The target is an Ig-like domain repeat protein from an unclassified Amycolatopsis.

Target sequence: MLTTALLLGFSPAAIAASEGSLSVQPARGATGAQVEVRIVCPEEQPFHFRPLLPVESTALAVSGAVDPLRSTADLPATVRTVPPGRYSVSVRCEGRGGNGLIAYRTLTTTFTVVPKTTAPSTPPPKKPQVPRVPRGGVATGDGTFSAIR

Starting nanobody, numbered sequentially rather than by an antibody scheme: DVQLVESGGGSVQAGGSLRLSCAASGKISSKYLLGWFRQAPGKEREGVAAGYFTPDLLYYADSVKGRFTVSLDNAENTVYLQMNSLKPEDTALYYCAAMEVRVVGPSVSFVVDYWGQGTQVTVSS

Structure prediction before any mutation:
């Protein structure tokens, strides 16, 4: 009872921001697409972490500037011309303690470059009645997705 | 039981570089940072740099920022200190340590559970 009331008094950032986060919205895009990179540095007293550019990625050209007084940033990015695939995205957060101590937190995420598509219609399934048999719990790495396209 | 063995100390001229190594024996709990302290003659022992084996979090003293780099190699159970642009005030006995972080108000302190024996670094003018 009292614990629930105390939890309602907590800021949502105290839980979600303790480790920080890095995200790309949308997390997938074709060459030339516009996406947004959101940086949320950890809120670990006493460090007052701030984003430290650059955002490192071979797949994203990130632009814009950070506000040195804020622990968060939303930065525009353009998907570079690279082969389709998964790419890492990383950024550092820098914080200063009250006792002459500096901390660095590295945040990482991934972004998927997809082929440019000319939105073709999906053909109807040609192989009805072949059940998907969930007998192996482990998918091997060949074609990591299930057989349905 | 953890034992820490430092190596790589020595003498260099100002502006030079040294690399310290600290090999840890035994299993090190994931709650520990490994890192480096130093003590110059007549001064108190002070933290220099530290991190976890999963190095998403590193700590440095402001006085060594940009000159020293701490790194950790989980496969070799070893922590390193790359010291560049050395100054005479970096002269000290350097200790490897395994420690926990404690935050008290605006202050961060390190609670050391294991110390190495130390390795001397001397930087001449």
């Amino acid at each position: 009872m009292l614990t629930t009331a105390l939890l309602l008094g907590f800021s949502p950032a105290a839980i979600a921001a303790s480790e920080g986060s890095l995200s790309v919205q949308p997390a997938r895009g074709a060459t030339g697409a516009q996406v947004e990179v959101r940086i949320v540095c950890p809120e670990e007293q006493p460090f007052h972490f701030r984003p430290l550019l650059p955002v490192e990625s071979t797949a994203l050209a990130v632009s814009g500037a950070v506000d040195p007084l804020r622990s968060t940033a939303d930065l525009p990015a353009t998907v570079r011309t690279v082969p389709p695939g998964r790419y890492s995205v990383s950024v550092r957060c820098e914080g200063r303690g009250g006792n002459g101590l500096i901390a660095y937190r590295t945040l990482t995420t991934t972004f998927t470059v997809v082929p440019k598509t000319t939105a073709p219609s999906t053909p109807p399934p040609k192989k009805p009645q072949v059940p998907r048999v969930p007998r192996g719990g482990v998918a091997t790495g060949d074609g990591t997705f299930s057989a349905i396209r | 039981d953890v034992q820490l063995v430092e190596s790589g100390g020595g003498s260099v001229q100002a502006g030079g570089s040294l690399r310290l190594s600290c090999a840890a024996s035994g299993k090190i709990s994931s709650k520990y940072l490994l890192g480096w302290f130093r003590q110059a003659p007549g001064k108190e022992r002070e933290g220099v740099a530290a991190g976890y084996f999963t190095p998403d979090l590193l700590y440095y003293a402001d006085s060594v920022k940009g000159r020293f780099t701490v790194s950790l190699d989980n496969a070799e159970n070893t922590v390193y200190l790359q010291m560049n642009s050395l100054k005479p005030e970096d002269t000290a006995l350097y200790y490897c340590a395994a420690m926990e972080v404690r935050v008290v108000g605006p202050s961060v302190s390190f609670v050391v559970d294991y110390w190495g024996q130390g390795t001397q670094v001397t930087v001449s003018s």

All structures and binding effects here are computed, not measured.

## Step 1: L58->T

What L58->T does, basically, is give predicted binding a large boost. The starting nanobody has no reliable placement on the target, but with threonine at this CDR2 position it settles into one, with a backbone-to-backbone hydrogen bond to target strand residue Y104. Threonine favors extended conformations, so it may help CDR2 line up along that strand. This variant becomes the working design.

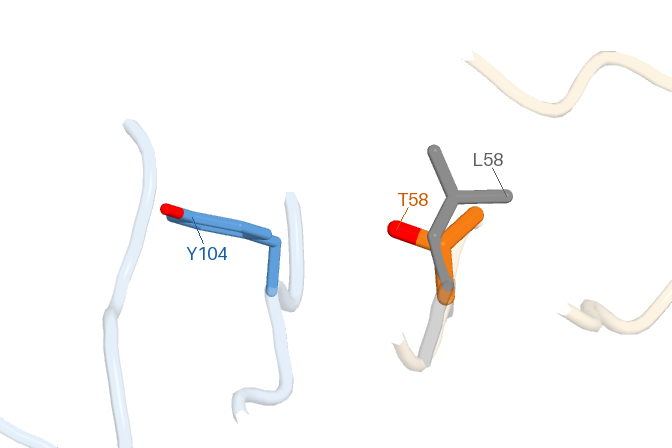
L58->T beside target Y104, with the old side chain in gray, the new one in orange and the target in blue. These views use one predicted model apiece and draw its polar contacts as dashes; only those that persist from model to model count as bonds in the text.

## Step 2: F110->W

The F110->W variant loses much of its predicted affinity. In CDR3, F110 rests against target L101, whereas the tryptophan variant cannot be placed with confidence. Both residues are aromatic, so the larger ring system may simply not fit. F110 stays.

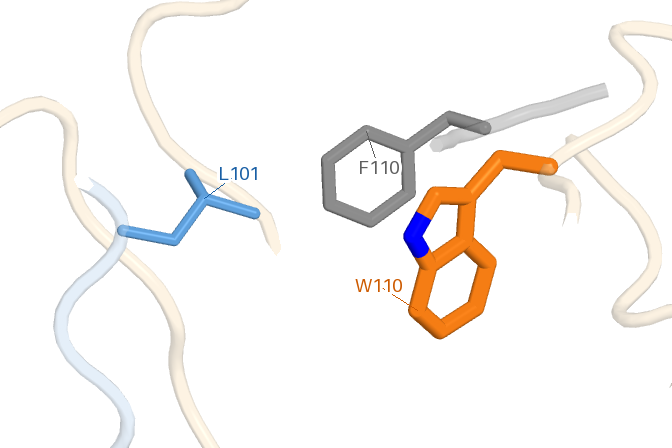
F110->W near target L101, with the variant laid onto the earlier pose.

## Step 3: T58->R

Swapped into the working design, T58->R boosts modelled binding. Arginine keeps the backbone hydrogen bond to target Y104, while the pose shifts and binder V103 loses its contact with target P46. These contacts do not explain the gain. R58 is carried forward.

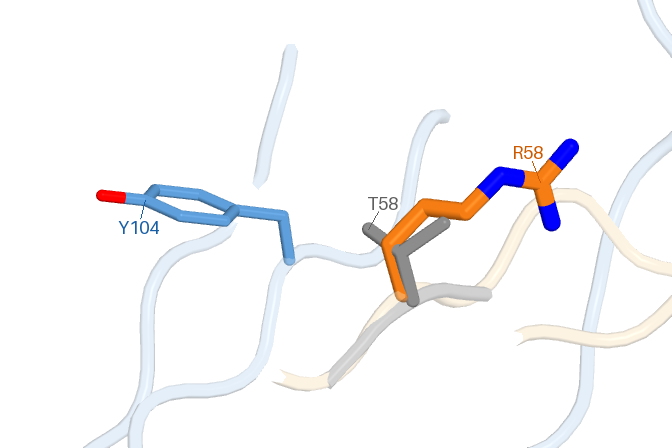
T58->R beside target Y104, with the old binder laid onto the new pose.

## Step 4: V108->T

A note on V108->T: predicted binding goes down. This CDR3 valine sits against P46 and F47 in a target loop, while threonine makes no lasting contact. The two have nearly the same shape, which suggests that the cost comes from offering a hydroxyl instead of a methyl to a nonpolar surface. V108 stays.

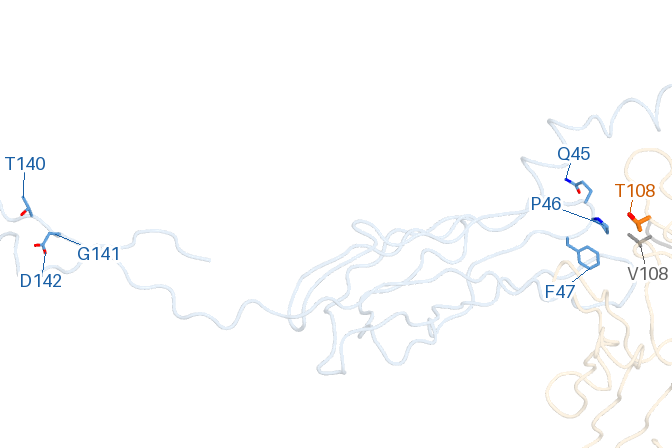
V108->T with nearby target residues, including Q45, P46 and F47.

## Step 5: Y59->F and V101->W

Per the model, Y59->F and V101->W together probably raise affinity. In CDR2, F59 keeps the tyrosine's contacts with target F47, L101 and A103. In CDR3, W101 reaches target F47, where valine had no steady partner. The pose also shifts, giving binder V108 a backbone hydrogen bond with target G97.

Fuller coverage of the hydrophobic patch may explain the gain, though this step cannot divide the credit. Both edits join the working design.

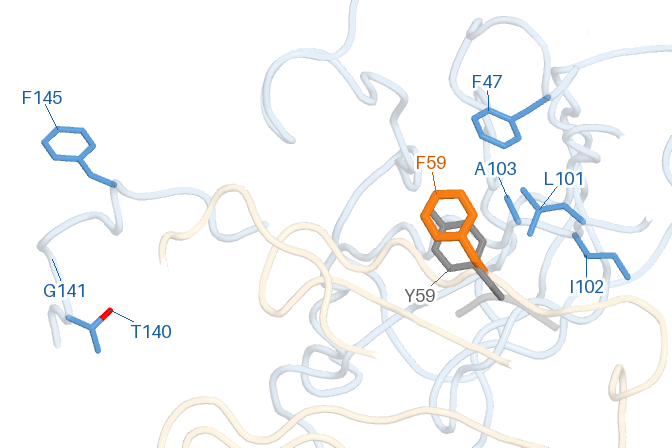
Y59->F among target residues including F47, L101, I102 and A103.

## Step 6: Y52->R, P55->I and D56->H

What Y52->R, P55->I and D56->H do together is sharply reduce predicted binding. Position 52 has no consistent contact before or after. I55 gains a backbone hydrogen bond to target R105, which proline only grazed. H56 still leans on target T106 but loses the aspartate's backbone bond to it. That loss may matter, as may making CDR2 more positive near target R105. None of the edits is kept.

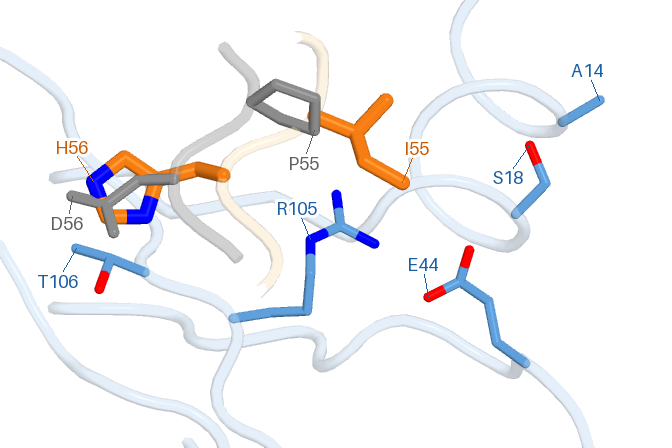
D56->H and P55->I with target residues including E44, R105 and T106.

## Step 7: Y52->D, T54->V and F59->K

The variant with Y52->D, T54->V and F59->K suffers a large loss of computed affinity. It has no dependable pose. Of the three CDR2 residues replaced, only F59 had steady contacts, with target F47, L101 and A103. A charged lysine in that oily patch is the natural suspect, although it is not tested alone. The working design is unchanged.

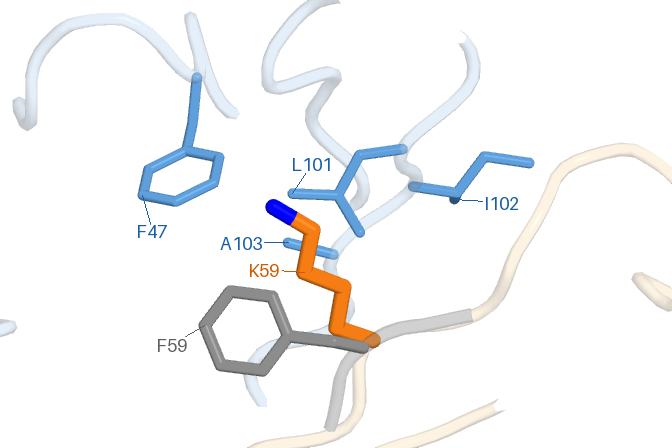
F59->K laid onto the earlier pose, with target F47, L101, I102 and A103.

## Step 8: Y32->Q and D56->P

Swapped into the working design, Y32->Q and D56->P impair predicted binding. Position 32 in CDR1 has no regular target partner either way, and P56 keeps both the packing and the backbone hydrogen bond with target T106. The contacts leave the decline unexplained, and both edits are dropped.

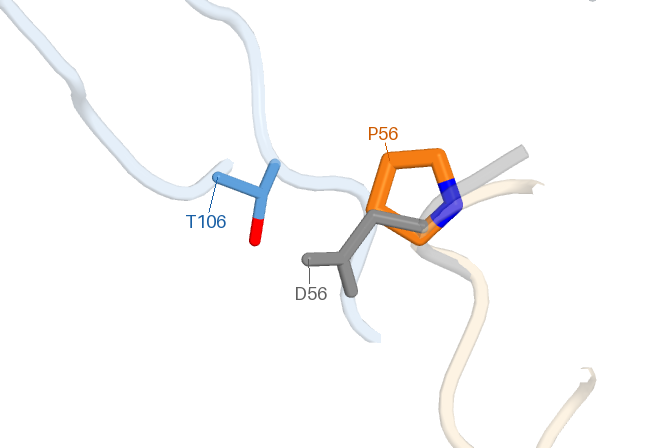
D56->P, as part of the double edit, beside target T106.

## Step 9: D56->P

A note on D56->P alone: modelled binding goes down. Here proline only brushes target Y104, R105 and T106, giving up the aspartate's packing and backbone bond with T106. The contacts differ from step 8, but both proline variants fall behind, so the edit at position 32 is not needed for a loss. Proline's rigid backbone or the missing negative charge could be responsible. D56 stays.

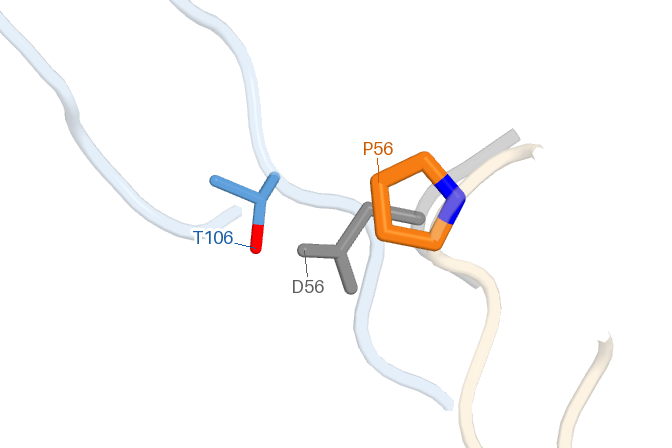
D56->P on its own, beside target T106.

## Step 10: F59->Y

Per the model, F59->Y probably lowers affinity a great deal. Phenylalanine nestles against target F47, L101 and A103, and restoring the hydroxyl leaves no convincing pose. Yet tyrosine made those same contacts before step 5, when binder position 101 was valine. The hydroxyl may be hard to accommodate once W101 shares target F47, and V101->W alone does not appear to account for that earlier gain. F59 stays.

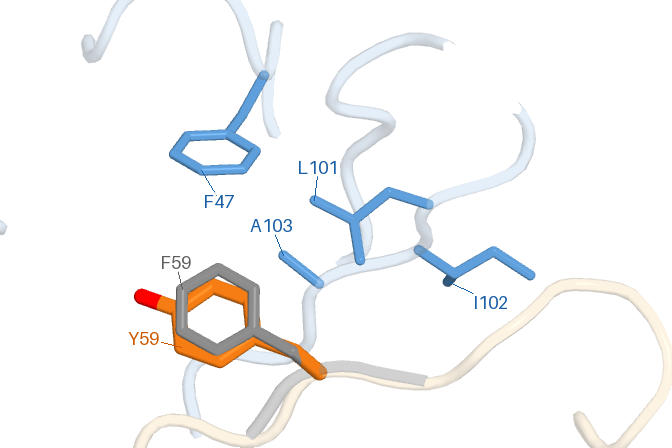
F59->Y laid onto the earlier pose, with target F47, L101, I102 and A103.

## Step 11: W101->R and P106->G

What W101->R and P106->G do, basically, is leave predicted binding about where it was. Binder position 101 trades packing against target F47 for a salt bridge with target E44. In the same loop, P106 skims target P46 and G97, and glycine skims only P46. The pose shifts, bringing binder P55 against target R105. Gains and losses may roughly cancel, and neither edit is adopted.

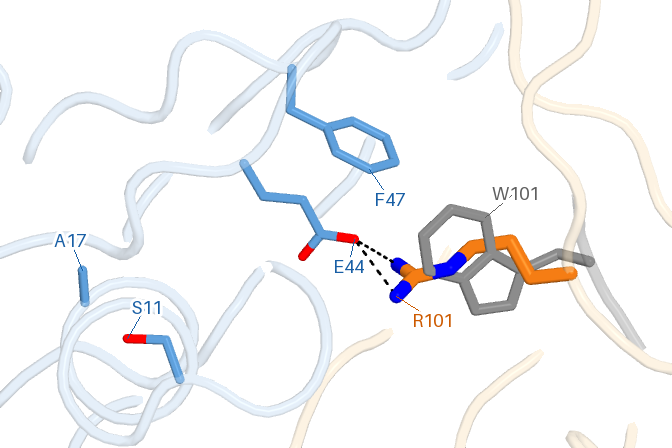
W101->R with target S11, A17, E44 and F47.

## Step 12: P106->L

The P106->L variant keeps roughly the same predicted affinity. Leucine, like proline, makes only glancing contact with target P46 and G97, so this side chain seems to contribute little to the interface. The working design retains P106.

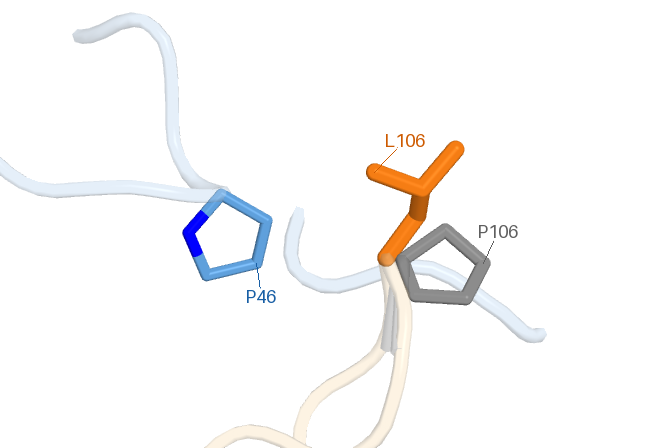
P106->L beside target P46.

## Step 13: S30->Y, R102->P and S107->L

Swapped into the working design, S30->Y, R102->P and S107->L weaken computed binding. Positions 30 in CDR1 and 102 in CDR3 make no steady contact in either form. Binder S107, however, hydrogen bonds to target N99, whereas leucine merely grazes target P46.

As the pose shifts, binder W101 leaves target F47 and binder V108 loses its backbone bond with target G97. CDR3 seems to be unseated, though the new proline could be as responsible as the leucine. All three edits are discarded.

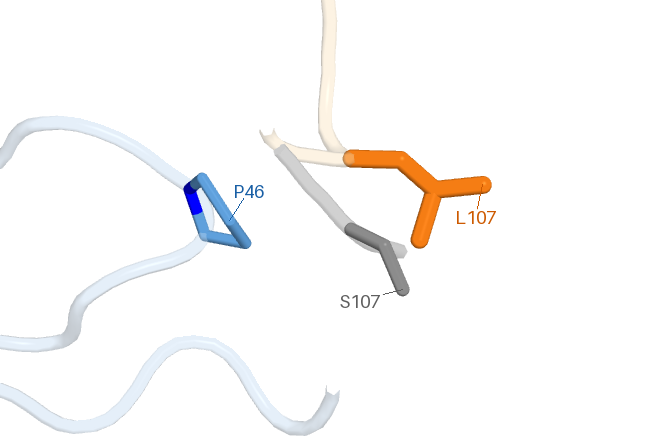
S107->L near target P46, with the old binder laid onto the new pose.

## Step 14: S107->P

A note on S107->P: predicted binding falls. Proline lacks serine's hydroxyl, and the hydrogen bond to target N99 gives way to a faint touch. In the shifted pose, binder P55 gains contact with target R105, but binder V108 again loses its bond to target G97. Both replacements tried at 107 fit the idea that serine helps hold this stretch of CDR3 in place. S107 stays.

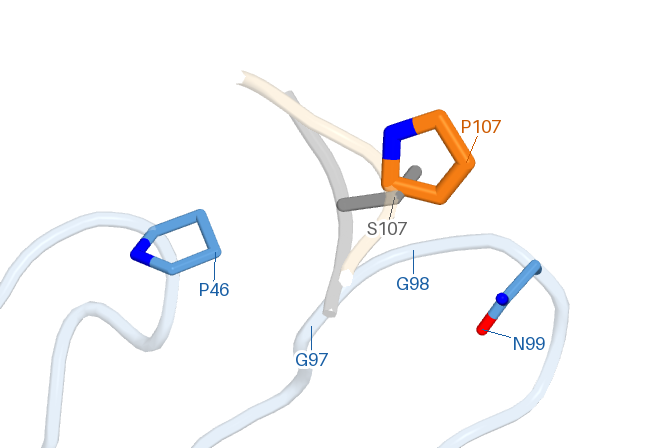
S107->P with target P46, G97, G98 and N99.

## Step 15: L57->I, R58->T and P106->G

Per the model, L57->I, R58->T and P106->G together probably boost affinity. Where L57 in CDR2 contacted only target R105, isoleucine also reaches F47 and A103. T58 keeps the backbone bond with target Y104, and G106 lightly touches target P46.

The pose shifts too. Binder D56 exchanges its contacts with target T106 for a salt bridge to R105, and binder V108 comes away from target P46. The broader packing and the salt bridge are plausible sources of the gain, but no edit is isolated. All three are carried forward.

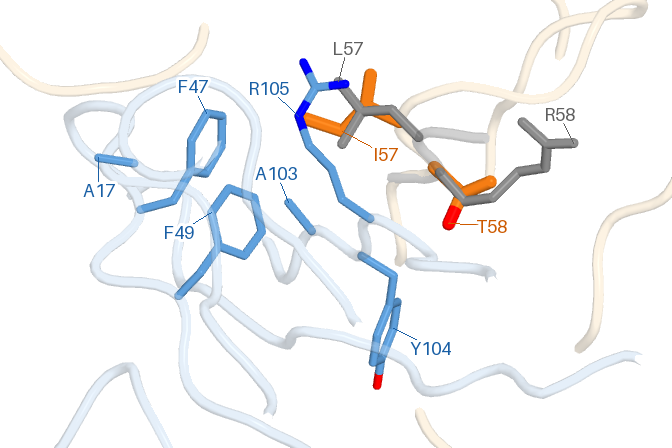
L57->I and R58->T with target residues including F47, A103, Y104 and R105.

## Step 16: D56->T, T58->Q and F110->V

What D56->T, T58->Q and F110->V do is cut predicted binding steeply. No trustworthy pose remains. Threonine cannot supply D56's salt bridge to target R105, glutamine may support the pairing with target Y104 less well, and valine offers target L101 less surface than phenylalanine does. Any of these could contribute, and none is kept.

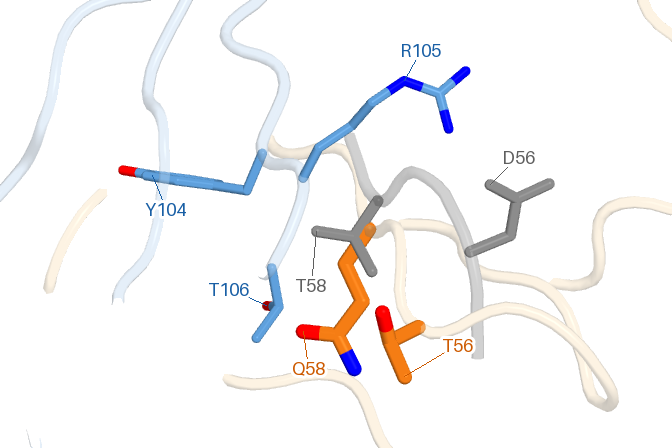
T58->Q and D56->T laid onto the earlier pose, with target Y104, R105 and T106.

## Step 17: F59->T and G106->S

The variant with F59->T and G106->S loses a great deal of predicted affinity. Its placement on the target becomes uncertain. G106 had only a slight contact with target P46, at a position that has tolerated other residues. The likelier cause is the removal of F59's ring from target F47, L101 and A103. Both edits are dropped.

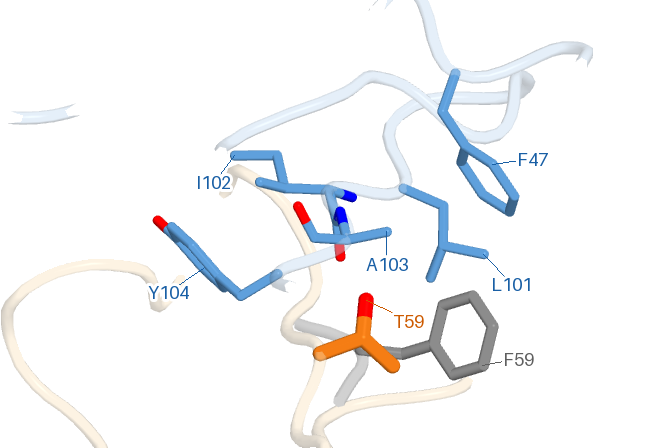
F59->T laid onto the earlier pose, with target F47, L101, I102, A103 and Y104.

## The final design and what the target wants

The best design overall comes from step 15 and is predicted to bind far better than the start. Its net edits are L57->I, L58->T, Y59->F, V101->W and P106->G.

Final sequence: DVQLVESGGGSVQAGGSLRLSCAASGKISSKYLLGWFRQAPGKEREGVAAGYFTPDITFYADSVKGRFTVSLDNAENTVYLQMNSLKPEDTALYYCAAMEWRVVGGSVSFVVDYWGQGTQVTVSS

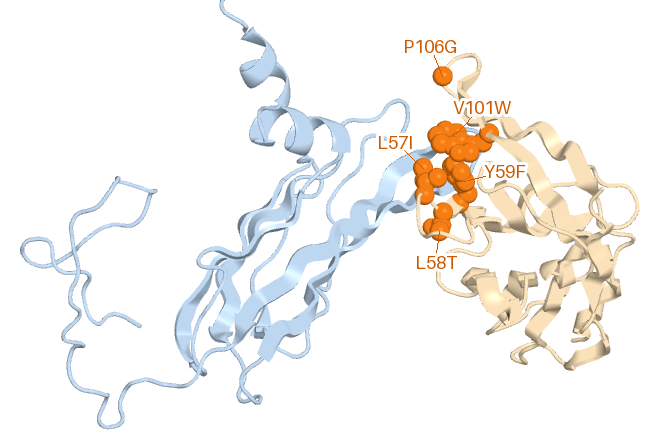
The final complex, with the target in pale blue, the binder in pale orange and the side chains that differ from the start as orange spheres.

The predictions favor a binder that pairs its backbone with the target's: binder T58 with target Y104, framework Y60 and D62 with target I102 and G100, and binder V108 with target G97. Threonine and arginine both serve at 58, while the starting leucine gives no reliable pose.

They also favor hydrophobic cover for target P46, F47, L101 and A103, supplied by binder I57, F59, W101, V103, V108 and F110. Phenylalanine is the preferred residue among those tried at 59 and 110, and valine at 108. Binder position 106 is permissive, and 101 may accept an arginine that reaches target E44.

Around this patch, the modelled interface uses complementary charges. Binder D56 pairs with target R105, and the unedited framework residues D62 and K65 pair with target R96 and E94, respectively.

The predictions argue against polar groups at binder 108 or, alongside W101, at 59. They also disfavor tryptophan at 110, proline at 56 and giving up the serine at 107.